Sequence changes in a minibinder against a SAM-dependent methyltransferase

The target was a SAM-dependent methyltransferase from Gammaproteobacteria.

Target sequence: MSARIGDNSAAQRNKEPIFDALVEHLAHARDVLEVGAGDATHARYAVERLPHCVWQSSEAPGHYRRLVAALADRSEQNLPRPLALDVRAAWPAGPYDAVFGANVAHIMDWTAVEALFSGAARVLRPAGRLCLYGPFLRRGKPPETGNAAFDAALRDRDPAMGLREIEALDALGEPLCLSRVADIAMPSDNRLLIWQKAADR

Starting binder sequence: MTIKELVELLVDEIGEEDLEEESFKKKFAKYFAKRGGLQGAPSDDEDDVIKKFKSYPDFFEDLLKLAKKIYKKRKQ

In silico complex, binder last:
């Protein structure tokens, strides 16, 4: 309920710095799958900022209807109709050049985070990228005060929620041949983290 | 200490007029920073908490809702 209900105003605040970075890091991407697209703020913005991409939005079944409604007025060829996607269930066949999610990792339980990485690795082309935006923790470092407050509030709402350690996410990626290639500082002590699937050969 | 326990302590120090969005946001942020978060070292980082509330307004709304419930319970 938390981050997804607030994602409309959060997504409006974060779309510009996110896409400033994605223009560089997805310059050669054509097919992008967005997980947890919320009210489609990023998907709508992607048509403007990454016109070379086909931006496939998706949401968990419980939030899918709102995403469909948010895109009901759009018919661009590069903004196809949304998919229902539960990260633990069947993923679209792909392949994709990138999988993107904003503010998803801290509101799902850890097994869903594992499924996100496993599913992304499966649908990504070689050299394809998994991009996650949000607040994160660093092992051995105290969090910024705002991130500490947010993490505590998340864990109070649901003990399975919480900010994820970057090192734990890197460790999820290793057996999936996903290596972290970027950690980009974002406003309000958020990060854009990018892992890359091993290239052919 | 949990975030609920912290909110319980804060409610002991504020009045009903502080259970509105802007006043509660400022008082919680100051109280949280002064206590060094839940780990106990004081800081002057209240603006950092306020910025996070702006980025994730549902987080703040839930804390305010919790505070109102605690306040109401104590008046019974």
């Amino acid at each position: 309920m938390s981050a997804r209900i607030g994602d409309n105003s959060a997504a409006q605040r974060n779309k510009e710095p996110i896409f400033d970075a994605l223009v560089e890091h997805l310059a050669h991407a054509r097919d992008v799958l967005e997980v947890g697209a919320g009210d489609a703020t990023h998907a709508r913005y992607a048509v403007e900022r990454l016109p070379h991409c086909v931006w496939q939005s998706s949401e968990a079944p419980g939030h899918y209807r709102r995403l469909v409604a948010a895109l009901a007025d759009r018919s661009e060829q590069n903004l196809p109709r949304p998919l229902a996607l539960d990260v633990r269930a069947a993923w679209p066949a792909g392949p994709y050049d990138a999988v993107f999610g904003a503010n998803v990792a801290h509101i799902m339980d850890w097994t869903a985070v594992e499924a996100l990485f496993s599913g992304a690795a499966r649908v990504l082309r070689p050299a394809g990228r998994l991009c996650l935006y949000g607040p994160f923790l660093r092992r051995g470092k105290p969090p910024e005060t705002g991130n500490a407050a947010f993490d505590a509030a998340l864990r109070d709402r649901d003990p399975a929620m919480g900010l994820r350690e970057i090192e734990a996410l890197d460790a999820l990626g290793e057996p999936l041949c996903l290596s972290r290639v970027a950690d980009i500082a974002m406003p309000s002590d958020n990060r854009l983290l990018i892992w890359q699937k091993a290239a052919d050969r | 200490m949990t975030i609920k326990e912290l909110v319980e302590l804060l409610v002991d120090e504020i009045g009903e007029e502080d259970l509105e969005e802007e006043s509660f946001k400022k008082k919680f942020a100051k109280y949280f920073a002064k206590r060094g978060g839940l780990q106990g070292a004081p800081s002057d980082d209240e603006d950092d908490v306020i910025k996070k509330f702006k980025s994730y307004p549902d987080f703040f709304e839930d804390l305010l809702k919790l505070a109102k419930k605690i306040y109401k319970k104590r008046k019974q």

All structures and binding effects described here came from computation, and none was measured.

Step 1 made two mutations in binder helix 3, D to H at position 48 and V to Y at position 49. Both original residues rested against target T145, and D48 hydrogen-bonded to the target backbone at T145 and G146. The predicted binding outlook was negative, and the starting design remained the incumbent. The variant could not be placed reliably on the target, so crowding by the two rings was only a possible explanation.

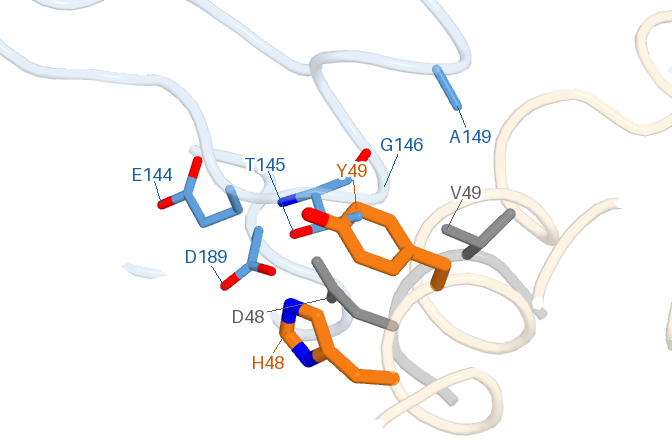
Mutations D48H and V49Y laid onto the earlier pose near target T145, G146 and D189, with old side chains gray, new ones orange and target residues blue. In every panel, a dashed line is a polar contact in that particular model; a bond that most other predictions lack is treated as absent in the text.

Step 2 changed A to L at position 33 and K to V at position 52. Binder A33 only grazed target T145, whereas K52 lay against target G146, N147 and F150 and hydrogen-bonded to N147, N190 and the S188 backbone. With these mutations, the binder was expected to bind worse, and both were dropped. No dependable complex emerged. Valine plausibly lacked the reach and hydrogen bonding of lysine, though L33 may have contributed.

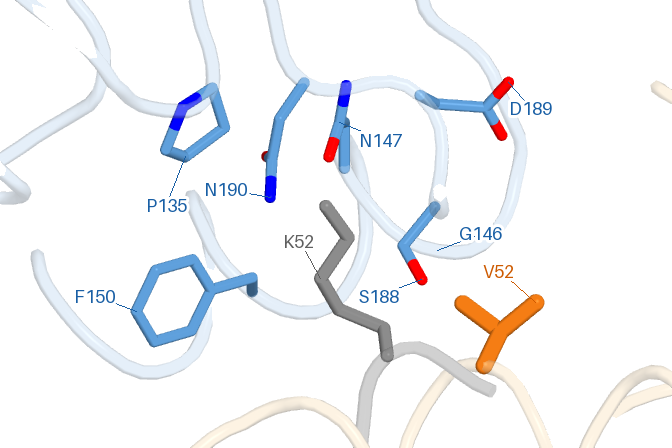
Mutation K52V beside target N147, F150, S188 and N190.

Step 3 changed K to N at position 54 and F to V at position 59. Binder K54 brushed target R13, and F59, in helix 4, sat on target A149, F150 and A153. The predicted effect on affinity was strongly beneficial, and this variant became the incumbent. V59 still met target F150 and A153, while binder F53 now settled onto A149, F150 and A153. N54 stayed marginal, and some contacts disappeared, including the hydrogen bond from binder S55 to target S188. The smaller valine may have made room for F53, but neither mutation was tested alone.

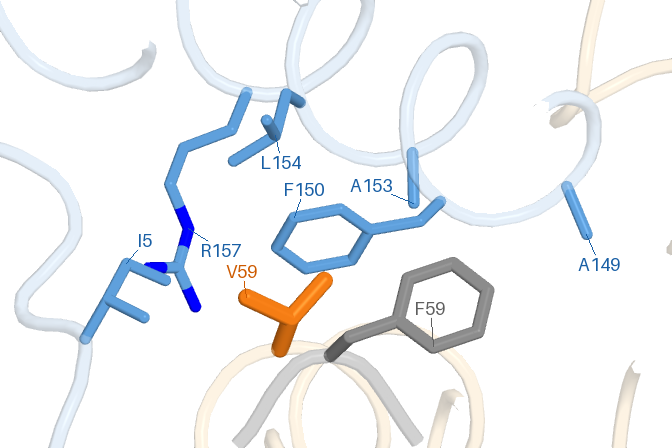
Mutation F59V with target A149, F150 and A153.

Step 4 changed K to A at position 25 and N to Q at position 54. Binder K25, in helix 2, had no lasting target contact, and N54 just reached target R13. The computed outlook for binding was unfavorable, so the incumbent stayed. A25 skimmed target I5, while Q54 leaned on I5 and hydrogen-bonded through its backbone to R13. These added contacts did not explain the decline.

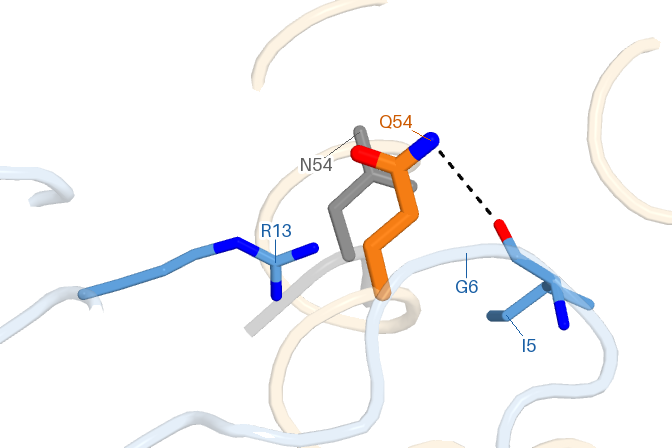
Mutation N54Q near target I5, G6 and R13.

Step 5 changed K to A at position 52 and Y to D at position 56. Binder K52 still bonded to target N147, S188 and N190, and loop residue Y56 touched target F150 and hydrogen-bonded to N103 and N190. Once both were replaced, the binder was predicted to bind far worse, and the pair was discarded. Its placement was uncertain. Shortening both side chains probably stripped away much of this polar network.

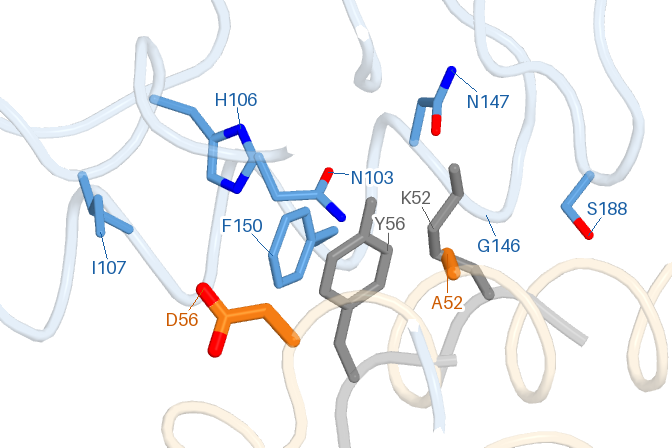
Mutations K52A and Y56D among target N103, N147, F150 and S188.

Step 6 made a single mutation, I to K at position 3, where the isoleucine of binder helix 1 nestled against target A152 and D156. The expected effect on affinity was severely detrimental, and I3 was retained. No reliable binding geometry was found. Although lysine could in principle pair with D156, the result suggested that this site needed a branched, nonpolar side chain more than a complementary charge.

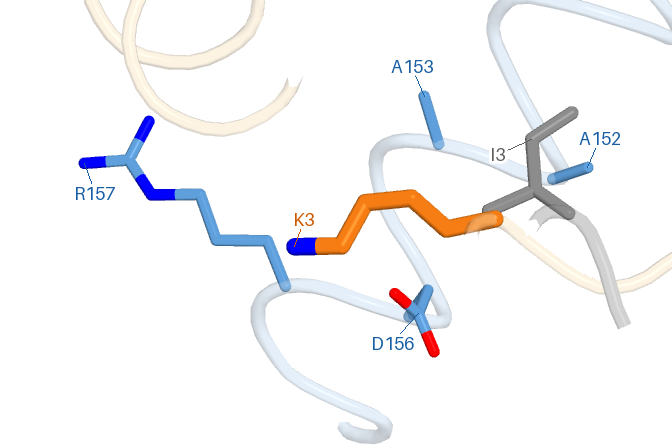
Mutation I3K next to target A152, A153 and D156.

Step 7 changed I to R at position 3 and V to Y at position 59. Binder I3 contacted target A152 and D156, and V59 contacted target F150 and A153. The modelled binding outlook was strongly negative, leaving the incumbent in place. Without a trustworthy structure, the causes could only be inferred: arginine again put charge at position 3, and tyrosine restored aromatic bulk at position 59.

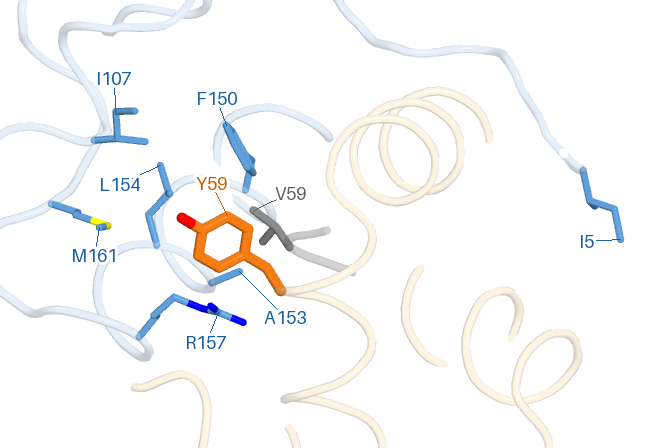
Mutation V59Y with target F150, A153 and L154.

Step 8 changed V to L at position 49 and K to Q at position 52. Binder V49 rested on target T145 and A149, while K52 reached target N147, S188 and N190. With this pair, the binder was expected to bind much more weakly, and neither mutation was kept. The bound arrangement was unresolved. Glutamine can donate hydrogen bonds but is shorter than lysine and uncharged, and leucine may have fitted less well than valine.

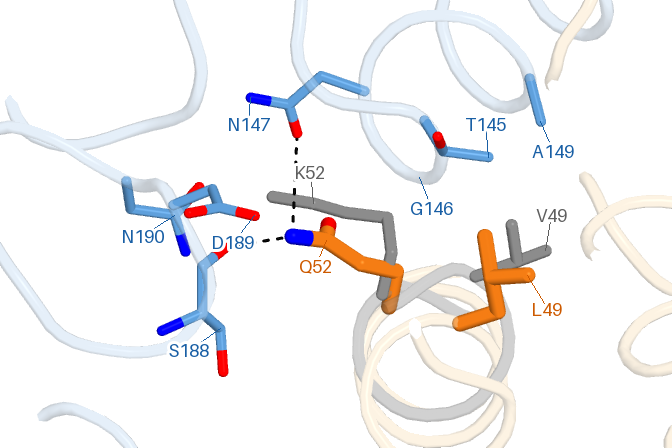
Mutations K52Q and V49L near target T145, N147, A149 and N190.

Step 9 changed D to N at both positions 48 and 58. Binder D48 bonded to the backbone of target G146 and lay near the similarly charged D189, while D58 had a backbone hydrogen bond with target R157. The computed effect on affinity was strongly detrimental, so both aspartates stayed. N48 bonded to target D189 and the T145 and G146 backbone, N58 met target R4, and binder E61 formed a salt bridge with R4. These seemingly favorable contacts left the loss unexplained.

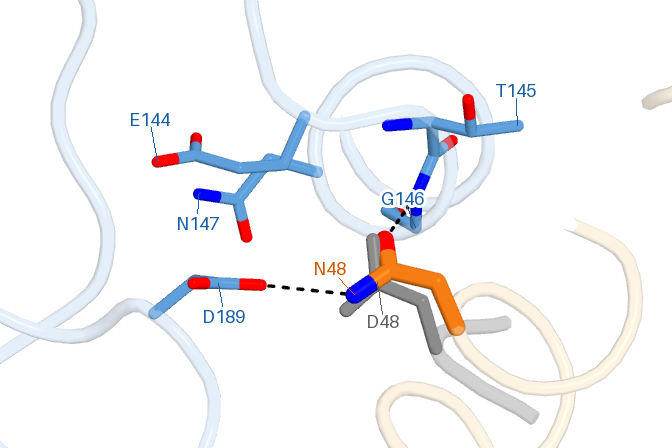
Mutation D48N beside target T145, G146 and D189.

Step 10 changed S to D at position 55 and Y to N at position 56. Binder S55 made only glancing contact with target A10, R13 and S188, while Y56 engaged target N103, F150 and N190. The predicted binding outlook was strongly positive, and the variant became the incumbent. D55 lay against A10 and formed a salt bridge with R13, N56 kept the F150 contact, and binder I3 additionally reached target A153. The new charge pair probably helped, although this step could not separate the two mutations.

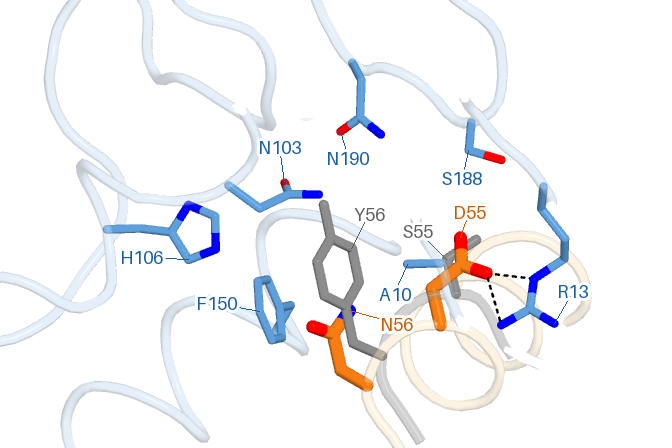
Mutations S55D and Y56N with target A10, R13, N103 and F150.

Step 11 changed N back to Y at position 56, where the binder's asparagine touched target F150. With tyrosine restored, the binder was predicted to bind worse, so N56 remained. Y56 regained its hydrogen bond to target N103 and binder V59 reached target L154, but binder I3 lost target A153 and binder D55 lost target A10. This isolated a benefit of asparagine alongside D55, perhaps because the smaller residue let its neighbors seat better.

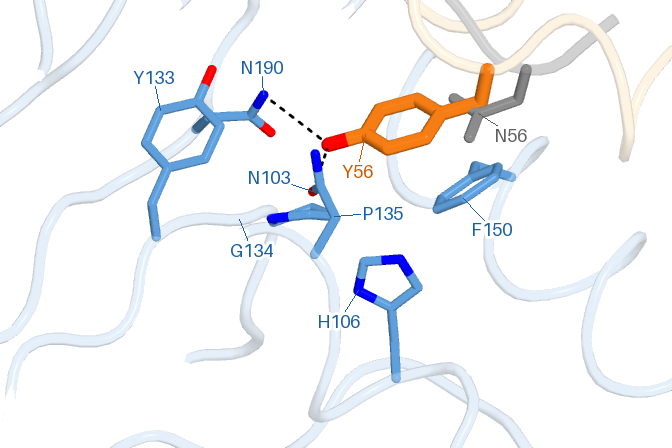
Mutation N56Y near target N103, F150 and N190.

Step 12 changed A to H at position 33 and V to Q at position 59. Binder A33 scarcely reached target T145, and V59 sat against target F150 and A153. The modelled effect on affinity was very harmful, and the incumbent was unchanged. The variant had no well-defined position on the target. A polar amide probably suited that nonpolar patch poorly, though the larger histidine could also have interfered.

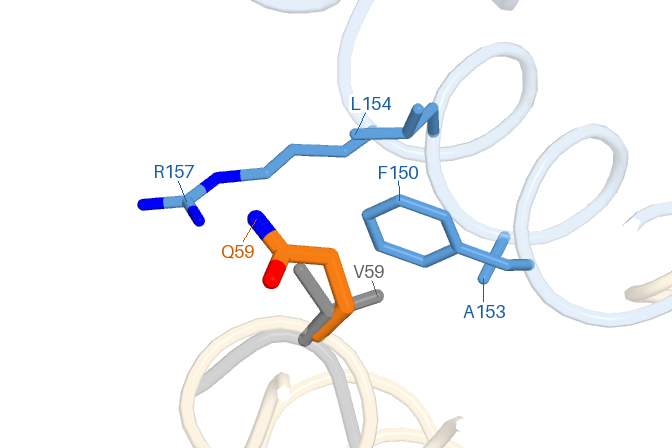
Mutation V59Q beside target F150, A153, L154 and R157.

Step 13 changed S to T at position 43, a binder loop residue that hydrogen-bonded to target T145. The expected binding outlook was positive, and T43 was carried into the new incumbent. Threonine kept the same hydrogen bond, so the contacts offered no explanation. Its branched side chain may have steadied the loop while preserving the hydroxyl group.

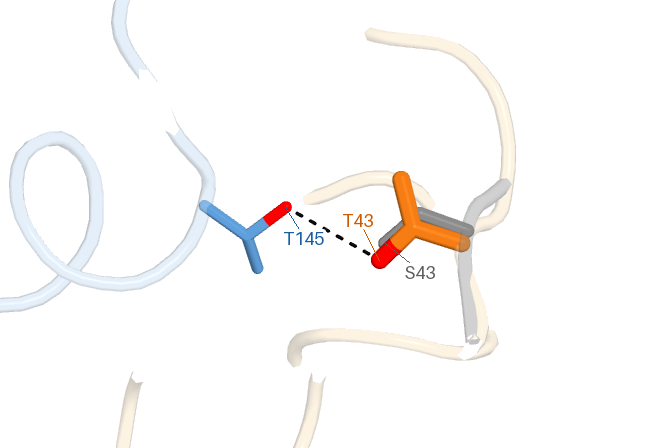
Mutation S43T next to target T145.

Step 14 changed K to R at position 4 and F to M at position 32. Binder K4 lightly touched target D156, and F32, in helix 2, covered target T145, A148 and A149. With both mutations made, the binder was predicted to bind far worse, and they were rejected. R4 gained a salt bridge with D156, but M32 missed A148. Binder T43, V49 and F53 also lost contacts with target T145, A149 and F150, respectively. The rigid ring may have supported the surrounding interface in a way flexible methionine could not.

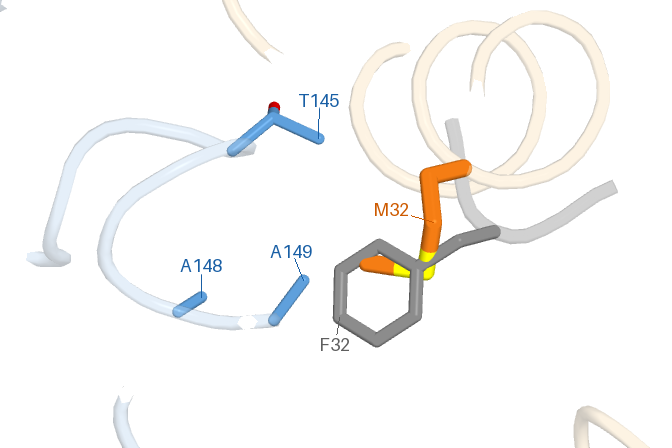
Mutation F32M with target T145, A148 and A149.

Step 15 changed K to N at position 4 and D to A at position 45. Binder K4 lay at the edge of target D156, while loop residue D45 touched and hydrogen-bonded to target T145. The predicted effect on affinity was strongly detrimental, and the incumbent stood. N4 hydrogen-bonded to D156, A45 touched T145 without bonding to it, and binder F53 lost target F150. The missing bond to T145 was a plausible cause, but position 4 had changed in both this step and the preceding one, so losing K4 may also have mattered.

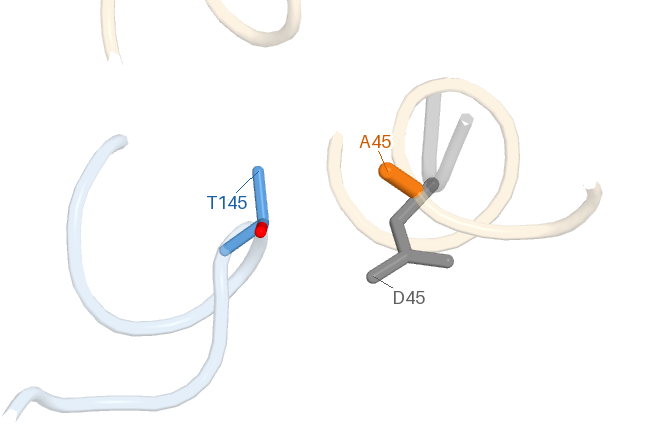
Mutation D45A beside target T145.

Step 16 changed D to T at position 58 and L to S at position 63, both in binder helix 4. D58 held target R157 through a salt bridge and a backbone hydrogen bond, and L63 rested on target A153. The computed binding outlook was sharply negative, and neither mutation was adopted. The complex could not be modelled with confidence. Losing the charge pair, the nonpolar packing or both could have been responsible.

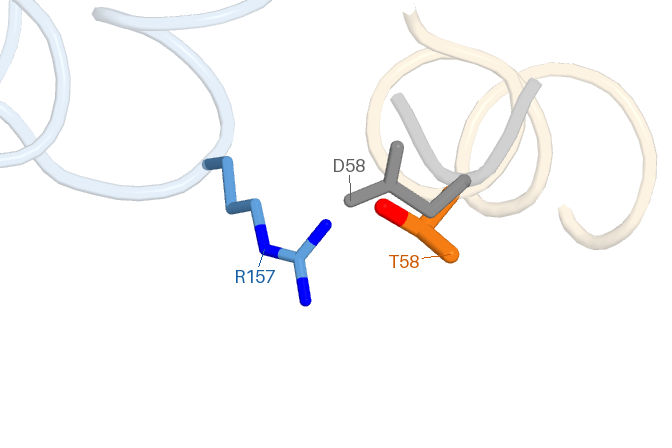
Mutation D58T near target R157.

The best design overall came from step 13 and was predicted to bind far better than the start. It carried S to T at position 43, K to N at 54, S to D at 55, Y to N at 56 and F to V at 59.

Final binder sequence: MTIKELVELLVDEIGEEDLEEESFKKKFAKYFAKRGGLQGAPTDDEDDVIKKFNDNPDVFEDLLKLAKKIYKKRKQ

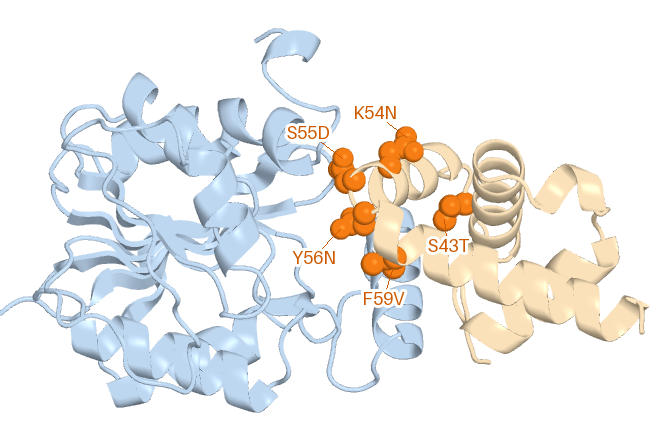
The whole final complex, with the target pale blue, the binder pale orange and side chains that differ from the start as orange spheres.

The predictions favored a nonpolar binder face against the target helix bearing A148, A149, F150, A152 and A153. That face combined aliphatic I3, V49 and L63, aromatic F32 and F53, and a small valine at position 59. Around it, they favored hydrogen bonds from binder T43 and D45 to target T145, a long lysine at position 52 reaching target N147, S188 and N190, and a compact asparagine at position 56. Acidic binder residues met the target's arginines, D55 pairing with R13, and D58 and D62 with R157.

The predictions most directly disfavored lysine at binder position 3 and tyrosine in place of N56. Paired mutations argued, less specifically, against bulky or polar residues at 59, enlarging A33 or V49, replacing K4, F32 or K52, and removing the acids at 45, 48 and 58. An extra hydrogen bond or salt bridge did not ensure better predicted binding, and the favored designs combined their polar contacts with intact nonpolar packing.